# Mutating a nanobody against a putative pterin-4-alpha-carbinolamine dehydratase

The target is a putative pterin-4-alpha-carbinolamine dehydratase from Phycisphaerae, possibly one domain of it. The site is mostly helical and runs into a short loop at the chain's end.

Target sequence: MANKLSSDEINTKMSRIPHWSRSGDLIERTFVFPDFIASMRFVNQISIEAERTQHHPDILVKYNKVTLGYSTHDAGGLTFKDFDGAIAADAACGI

Starting nanobody: QVQLQESGGGLVQAGGSLRLSCAASGITYDNYFMAWYRQTPGKQRERIAIIFSNGNTNYVDSVKGRFTISRDDAKNTMYLQMNSLIPEDTAVYYCNLYLFGKEGSEEFWGRGTQVTVSS

A model of the two together, with the target as the first chain:
């Protein structure tokens, strides 16, 4: 299981994902797509990556908007897996 | 250890085409994505195209319809086909690989290849 990151490590990793916000032990981003089909294609890509890493986000779909939230409750804080998830999500949406 | 080597850069006239290649070695499993970035002097390096191991791709708007990222799995080589080039495409192009390891992830970069588009 991944270890909890230090505050300095989190700050460094947040700089790699400038469109994500942090609230305590959660990082979150809302993605906007042209239509519902595009948002579901994004969700499908995220599901593939989550299964490969065995680290799953909270996924909220509202039509053409998808909000992803990553956290690692078993570690008591954010881990590298949360930031890997965010990096994969940013890659999947294009930019 | 993963190593990336770009090739295919050079000088081309506006409206022309180039194909960039990125040969990857040392990849031991398929949990990664690859990308092309570009950088002009004084500006931040920007990611312009991405390919996932399942073949899904994404592009920035400025290159959509003109650039195509692809992979040849047999050769462990990624390509960027660049058509309808314009002077604004002039930059150093970098190959990037993000590897999702079970105990930590690693990011790898090539040395870059110059693309110059003349008017």

All structures and outcomes here come from computer predictions of the interface, not from measurements. Residues are numbered sequentially along each chain, without an antibody numbering scheme. Mutations are always in the nanobody, and each design is made from and compared with the baseline, the best design so far.

## 1. Position 100

Does F to N at position 100 push predicted affinity up or down?

Down, sharply. In CDR3, F100 lies against the target's D84 and A88, whereas the asparagine variant yields no reliable pose. A small polar amide probably cannot replace the ring's broad contact with this helix.

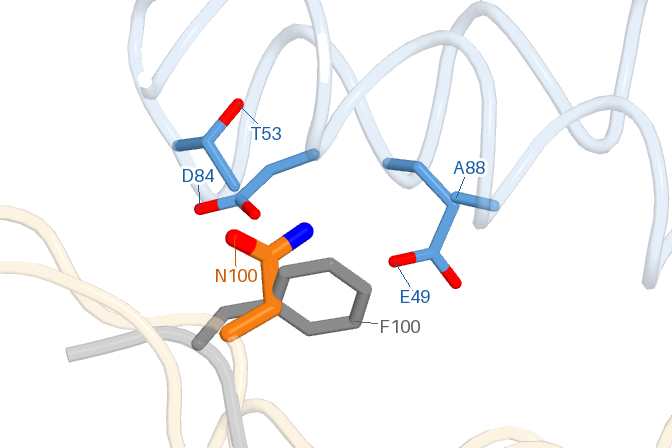
F to N at position 100 near the target's E49, T53, D84 and A88, with the old side chain gray, the new one orange and target residues blue. These views use one predicted model apiece and draw its polar contacts as dashes; a bond that most other predictions lack is treated as absent in the text.

## 2. Position 54

What does N to H at position 54 do to predicted binding?

It improves it greatly. In CDR2, N54 hydrogen-bonds to the target's Q45. Histidine instead bonds to E49 and rests against I48, E49 and R52, so its larger polar ring may help by covering more of the helix. Although the binder's R47 loses a contact with the target's I95, this becomes the baseline.

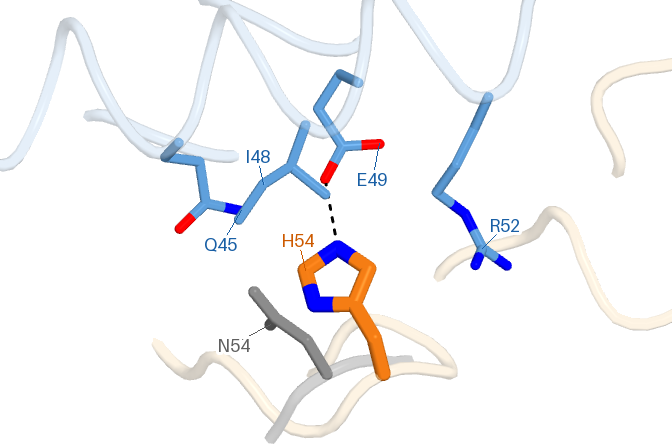
N to H at position 54, beside the target's Q45, I48, E49 and R52.

## 3. Position 100

Is F to L at position 100 a predicted improvement on the baseline?

No, it is a step backward. Leucine keeps the contact with the target's A88 but loses D84, while the binder's V60 gains one with the target's I95. Being hydrophobic seems insufficient here without the ring's reach.

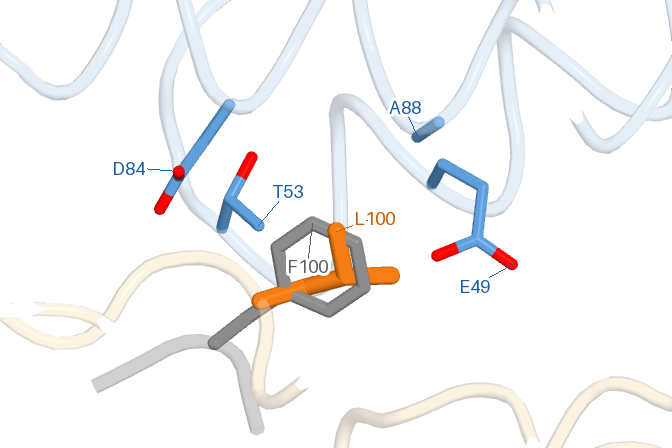
F to L at position 100, with the target's E49, T53, D84 and A88.

## 4. Positions 33, 100 and 107

Are F to Y at position 33, F to L at position 100 and E to K at position 107 together predicted to be better, worse or a tie?

Far worse. In the baseline, F33 covers the target's I87 and A91, F100 covers D84 and A88, and E107 forms a salt bridge with R16. The variant has no dependable pose. Leucine already costs something alone, and a hydroxyl near nonpolar residues or a lysine facing arginine could add to that.

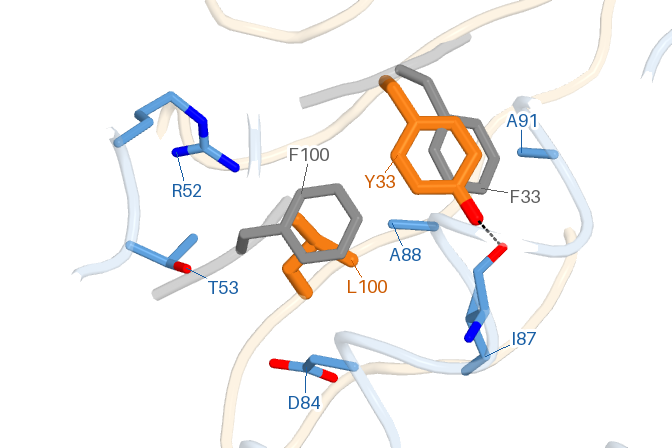
F to Y at position 33 and F to L at position 100, with the target's R52, T53, D84, I87, A88 and A91.

## 5. Position 52

Which way does F to Y at position 52 move expected affinity?

Steeply down. F52 in CDR2 sits against the target's E49, A91 and A92, and with tyrosine the complex cannot be placed with confidence. The only addition is a hydroxyl, which may lack room or a bonding partner beside the alanines.

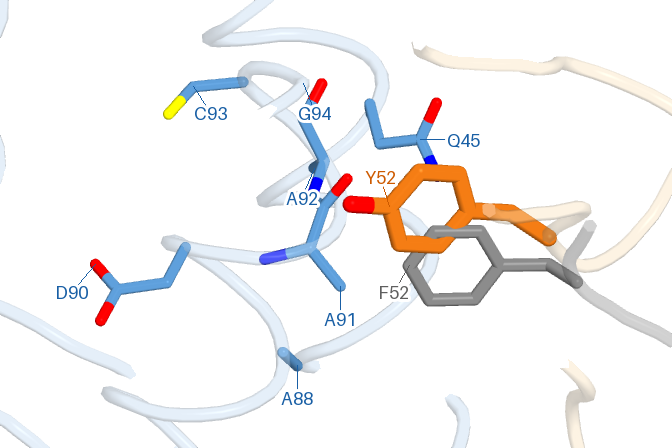
F to Y at position 52, laid onto the baseline's pose, with the target's Q45, A88 and D90 through G94.

## 6. Positions 56, 57 and 104

How does modelled binding respond to N to F at position 56, T to I at position 57 and G to K at position 104?

It improves. F56 gives up asparagine's hydrogen bond to the target's Q45 but spreads across R41, Q45 and A92. Position 57, previously without a steady contact, bonds to R41 through its backbone. Position 104 only grazes the target's F80, before and after.

Elsewhere, the binder's F52 reaches A88, H54 bonds to Q45, R47 switches its hydrogen bond from the backbone of I95 to that of D90, and N58 loses its bond to A91. The new ring is a plausible contributor, though no mutation is tested alone. All three enter the baseline.

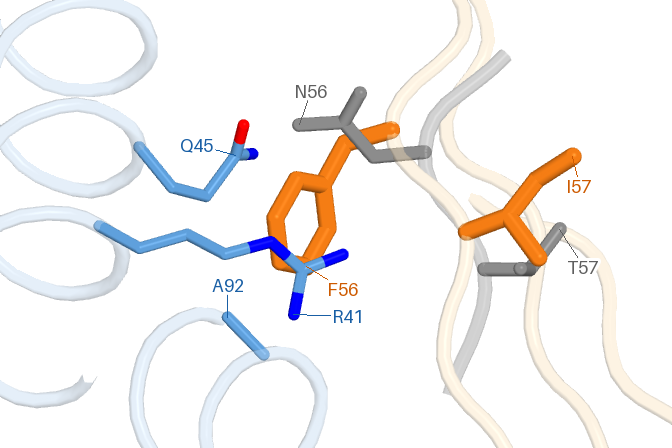
N to F at position 56 and T to I at position 57, with the target's R41, Q45 and A92.

## 7. Position 100

Does F to S at position 100 beat the baseline in predicted binding?

No, it falls far behind. Serine hydrogen-bonds to the target's D84 but leaves A88. The binder's Y98 gains contact with D84, while F33 loses the target's A91 and R47 its bond to D90. The new hydrogen bond seems a poor exchange for the ring's nonpolar surface.

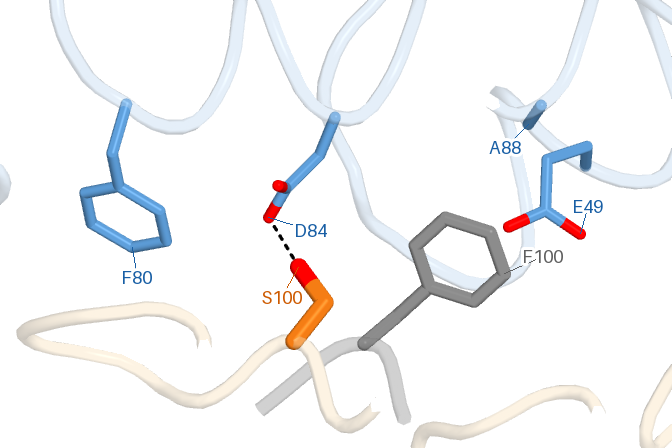
F to S at position 100, with the target's E49, F80, D84 and A88.

## 8. Positions 54, 102 and 105

Better, worse or tied: what is predicted for H to I at position 54, K to F at position 102 and S to L at position 105?

Much worse. I54 keeps only the target's R52, losing I48, E49 and the hydrogen bond to Q45. L105 cannot make serine's bond to D84, and position 102 stays at the fringe. The binder's G101 and E103 gain backbone bonds to the target's D84 and K13, apparently without compensating. Removing polar side chains from polar partners may be the cost, but the mutations cannot be separated.

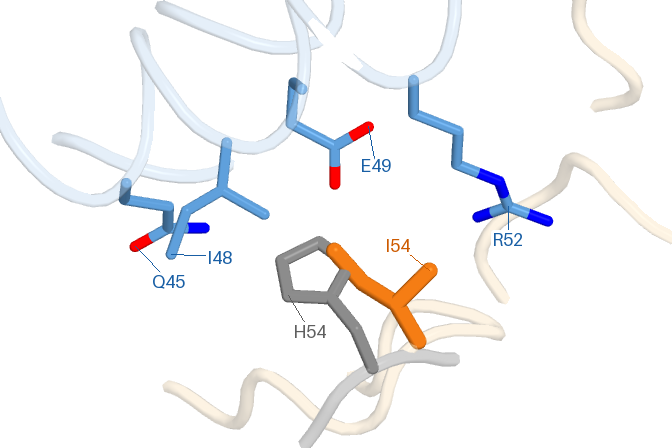
H to I at position 54, with the target's Q45, I48, E49 and R52.

## 9. Position 54

Does H to N at position 54 raise or lower computed affinity?

It raises it. Asparagine keeps the hydrogen bond to the target's Q45 and sheds histidine's contacts with I48, E49 and R52, so the contacts do not explain the gain. This reverses design 2, but positions 56, 57 and 104 have since changed, suggesting that the preference depends on the surrounding residues. N54 returns to the baseline.

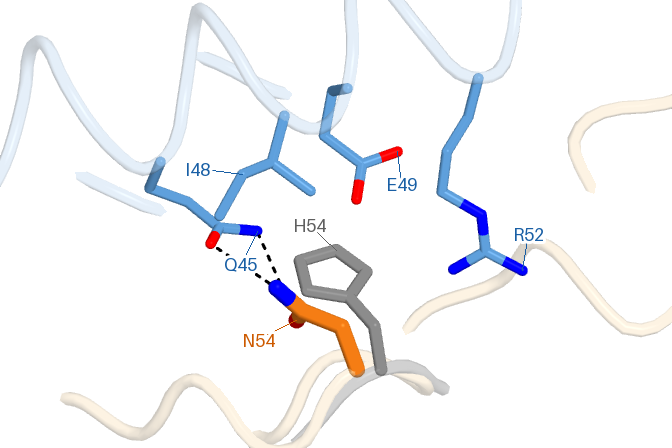
H to N at position 54, with the target's Q45, I48, E49 and R52.

## 10. Position 98

What is the predicted effect on binding of Y to F at position 98?

Essentially none, so the baseline keeps tyrosine. This CDR3 ring still lies against the target's I87 but loses its hydrogen bond to D84, and the binder's V60 slips off the target's I95. The hydroxyl appears dispensable.

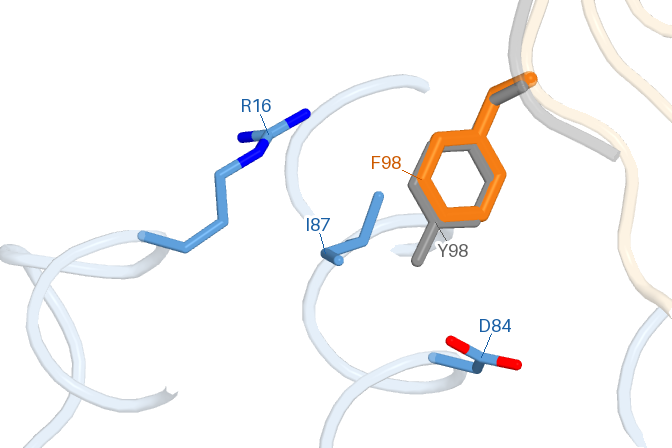
Y to F at position 98, with the target's R16, D84 and I87.

## 11. Position 56

Is F to D at position 56 expected to bind better than the baseline?

No, far worse. The ring's contacts with the target's R41, Q45 and A92 vanish, and aspartate finds no lasting partner despite the nearby arginine. The binder's D30 also loses its bonds to the target's R52, and F52 leaves A88. This patch seems to reward coverage more than a complementary charge.

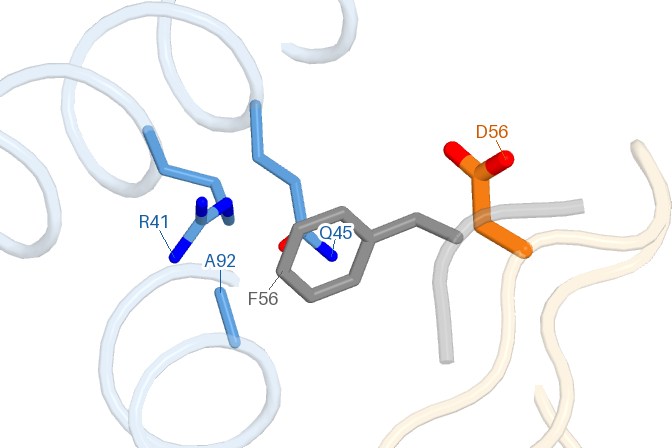
F to D at position 56, with the target's R41, Q45 and A92.

## 12. Position 98

Is the prediction for Y to K at position 98 better, worse or level?

Worse, by a wide margin. Lysine still touches the target's I87 but makes no bond to D84, and the binder's E107 loses its salt bridge with the target's R16. Since phenylalanine is tolerated, the likelier causes are the missing ring or a positive charge disturbing that bridge.

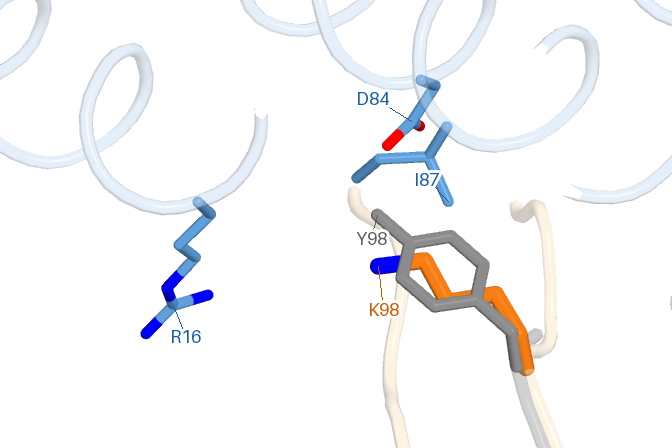
Y to K at position 98, with the target's R16, D84 and I87.

## 13. Positions 50, 52 and 56

Do I to F at position 50, F to H at position 52 and F to M at position 56 send predicted affinity up or down?

A long way down. F50 touches the target's A91, as isoleucine does. H52 merely brushes E49 and R52, abandoning A88, A91 and A92, while M56 keeps Q45 and A92 but loses R41. The binder's S53, N54 and I57 all lose hydrogen bonds. A polar ring at position 52 is a reasonable suspect, though it is not tested alone.

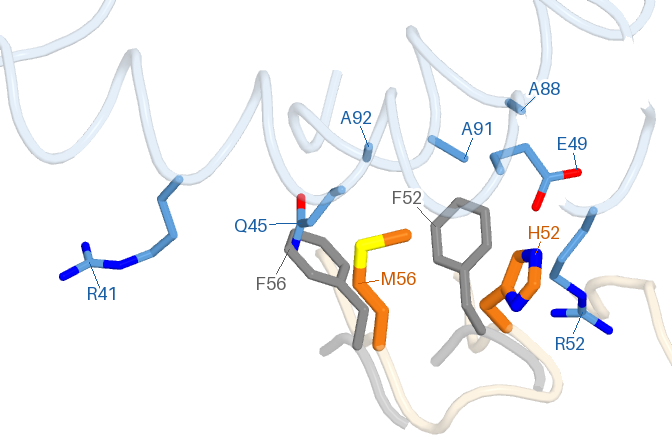
F to H at position 52 and F to M at position 56, with the target's R41, Q45, E49, R52, A88, A91 and A92.

## 14. Position 58

How does computed binding fare with N to S at position 58?

It is about unchanged, and asparagine stays. In CDR2, N58 hydrogen-bonds to the backbone of the target's A92 and touches G94; serine bonds to the backbone of both. The binder's R47 and V60 lose contacts with the target's D90 and I95. Either small polar side chain seems to suit this helix end.

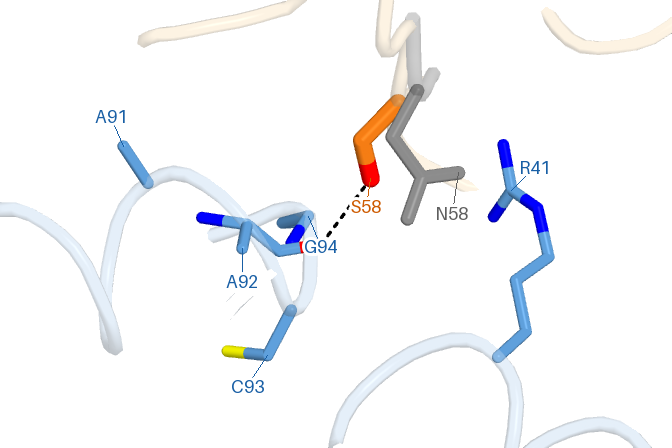
N to S at position 58, with the target's R41 and A91 through G94.

## 15. Position 58

Does N to L at position 58 improve on the baseline's predicted binding?

No, it is a large setback. Leucine touches the target's A92, C93 and G94 but cannot hydrogen-bond, probably leaving exposed backbone without a partner. The binder's D30 also loses its salt bridge with the target's R52, and F52 loses A88.

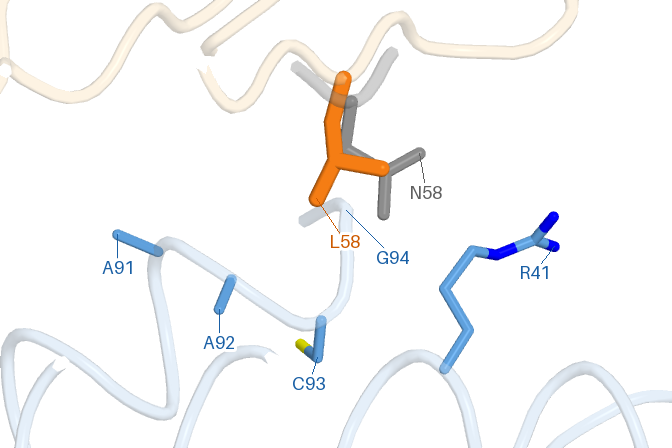
N to L at position 58, with the target's R41 and A91 through G94.

## 16. Positions 30, 56 and 100

Are D to Q at position 30, F to Y at position 56 and F to N at position 100 modelled as better, worse or a tie?

Far worse. In CDR1, Q30 loses aspartate's salt bridge and backbone bond to the target's R52. Y56 gains a bond to the backbone of A92 but leaves R41. N100 keeps D84, loses A88 and bonds through its backbone to R52. The binder's F33 also shifts from I87 to A88. Asparagine at position 100 is damaging alone in design 1, so the other mutations' effects remain uncertain.

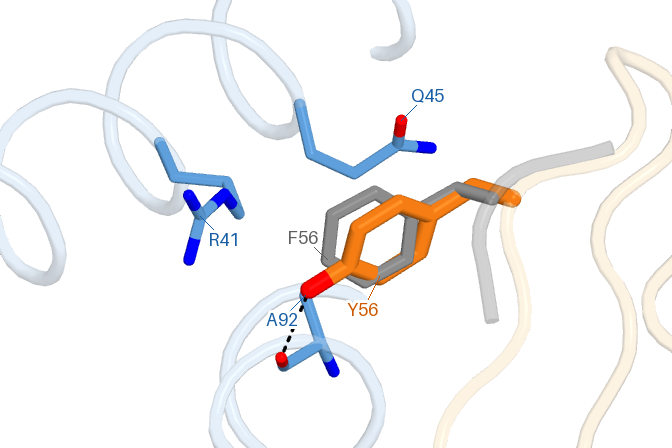
F to Y at position 56, with the target's R41, Q45 and A92.

## What the target wants

The best design overall is design 9, predicted to bind far better than the start, with a confidently modelled interface. It carries N to F at position 56, T to I at position 57 and G to K at position 104.

Final nanobody: QVQLQESGGGLVQAGGSLRLSCAASGITYDNYFMAWYRQTPGKQRERIAIIFSNGFINYVDSVKGRFTISRDDAKNTMYLQMNSLIPEDTAVYYCNLYLFGKEKSEEFWGRGTQVTVSS

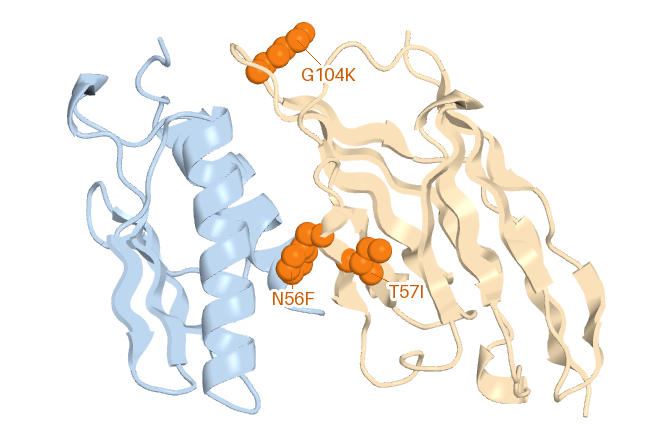
The final complex, with the target pale blue, the binder pale orange and side chains that differ from the start as orange spheres.

The predictions favor aromatic rings over the target's helices: phenylalanine at binder position 100 against D84 and A88, at 52 against E49, A88, A91 and A92, and at 56 against R41, Q45 and A92. Position 98 takes tyrosine or phenylalanine against I87. The binder's F33 and I50 add nonpolar cover at the target's A91, though neither is tested alone.

Around these, the models favor polar partners: asparagine or serine at position 58 for the target's backbone, and asparagine at 54 for Q45, with histidine preferred in the starting background. The binder's D30 and E107 pair with the target's R52 and R16, and S105 with D84, but these are mutated only in combination.

The predictions argue against smaller side chains at position 100, tyrosine at 52, aspartate at 56, lysine at 98 and leucine at 58.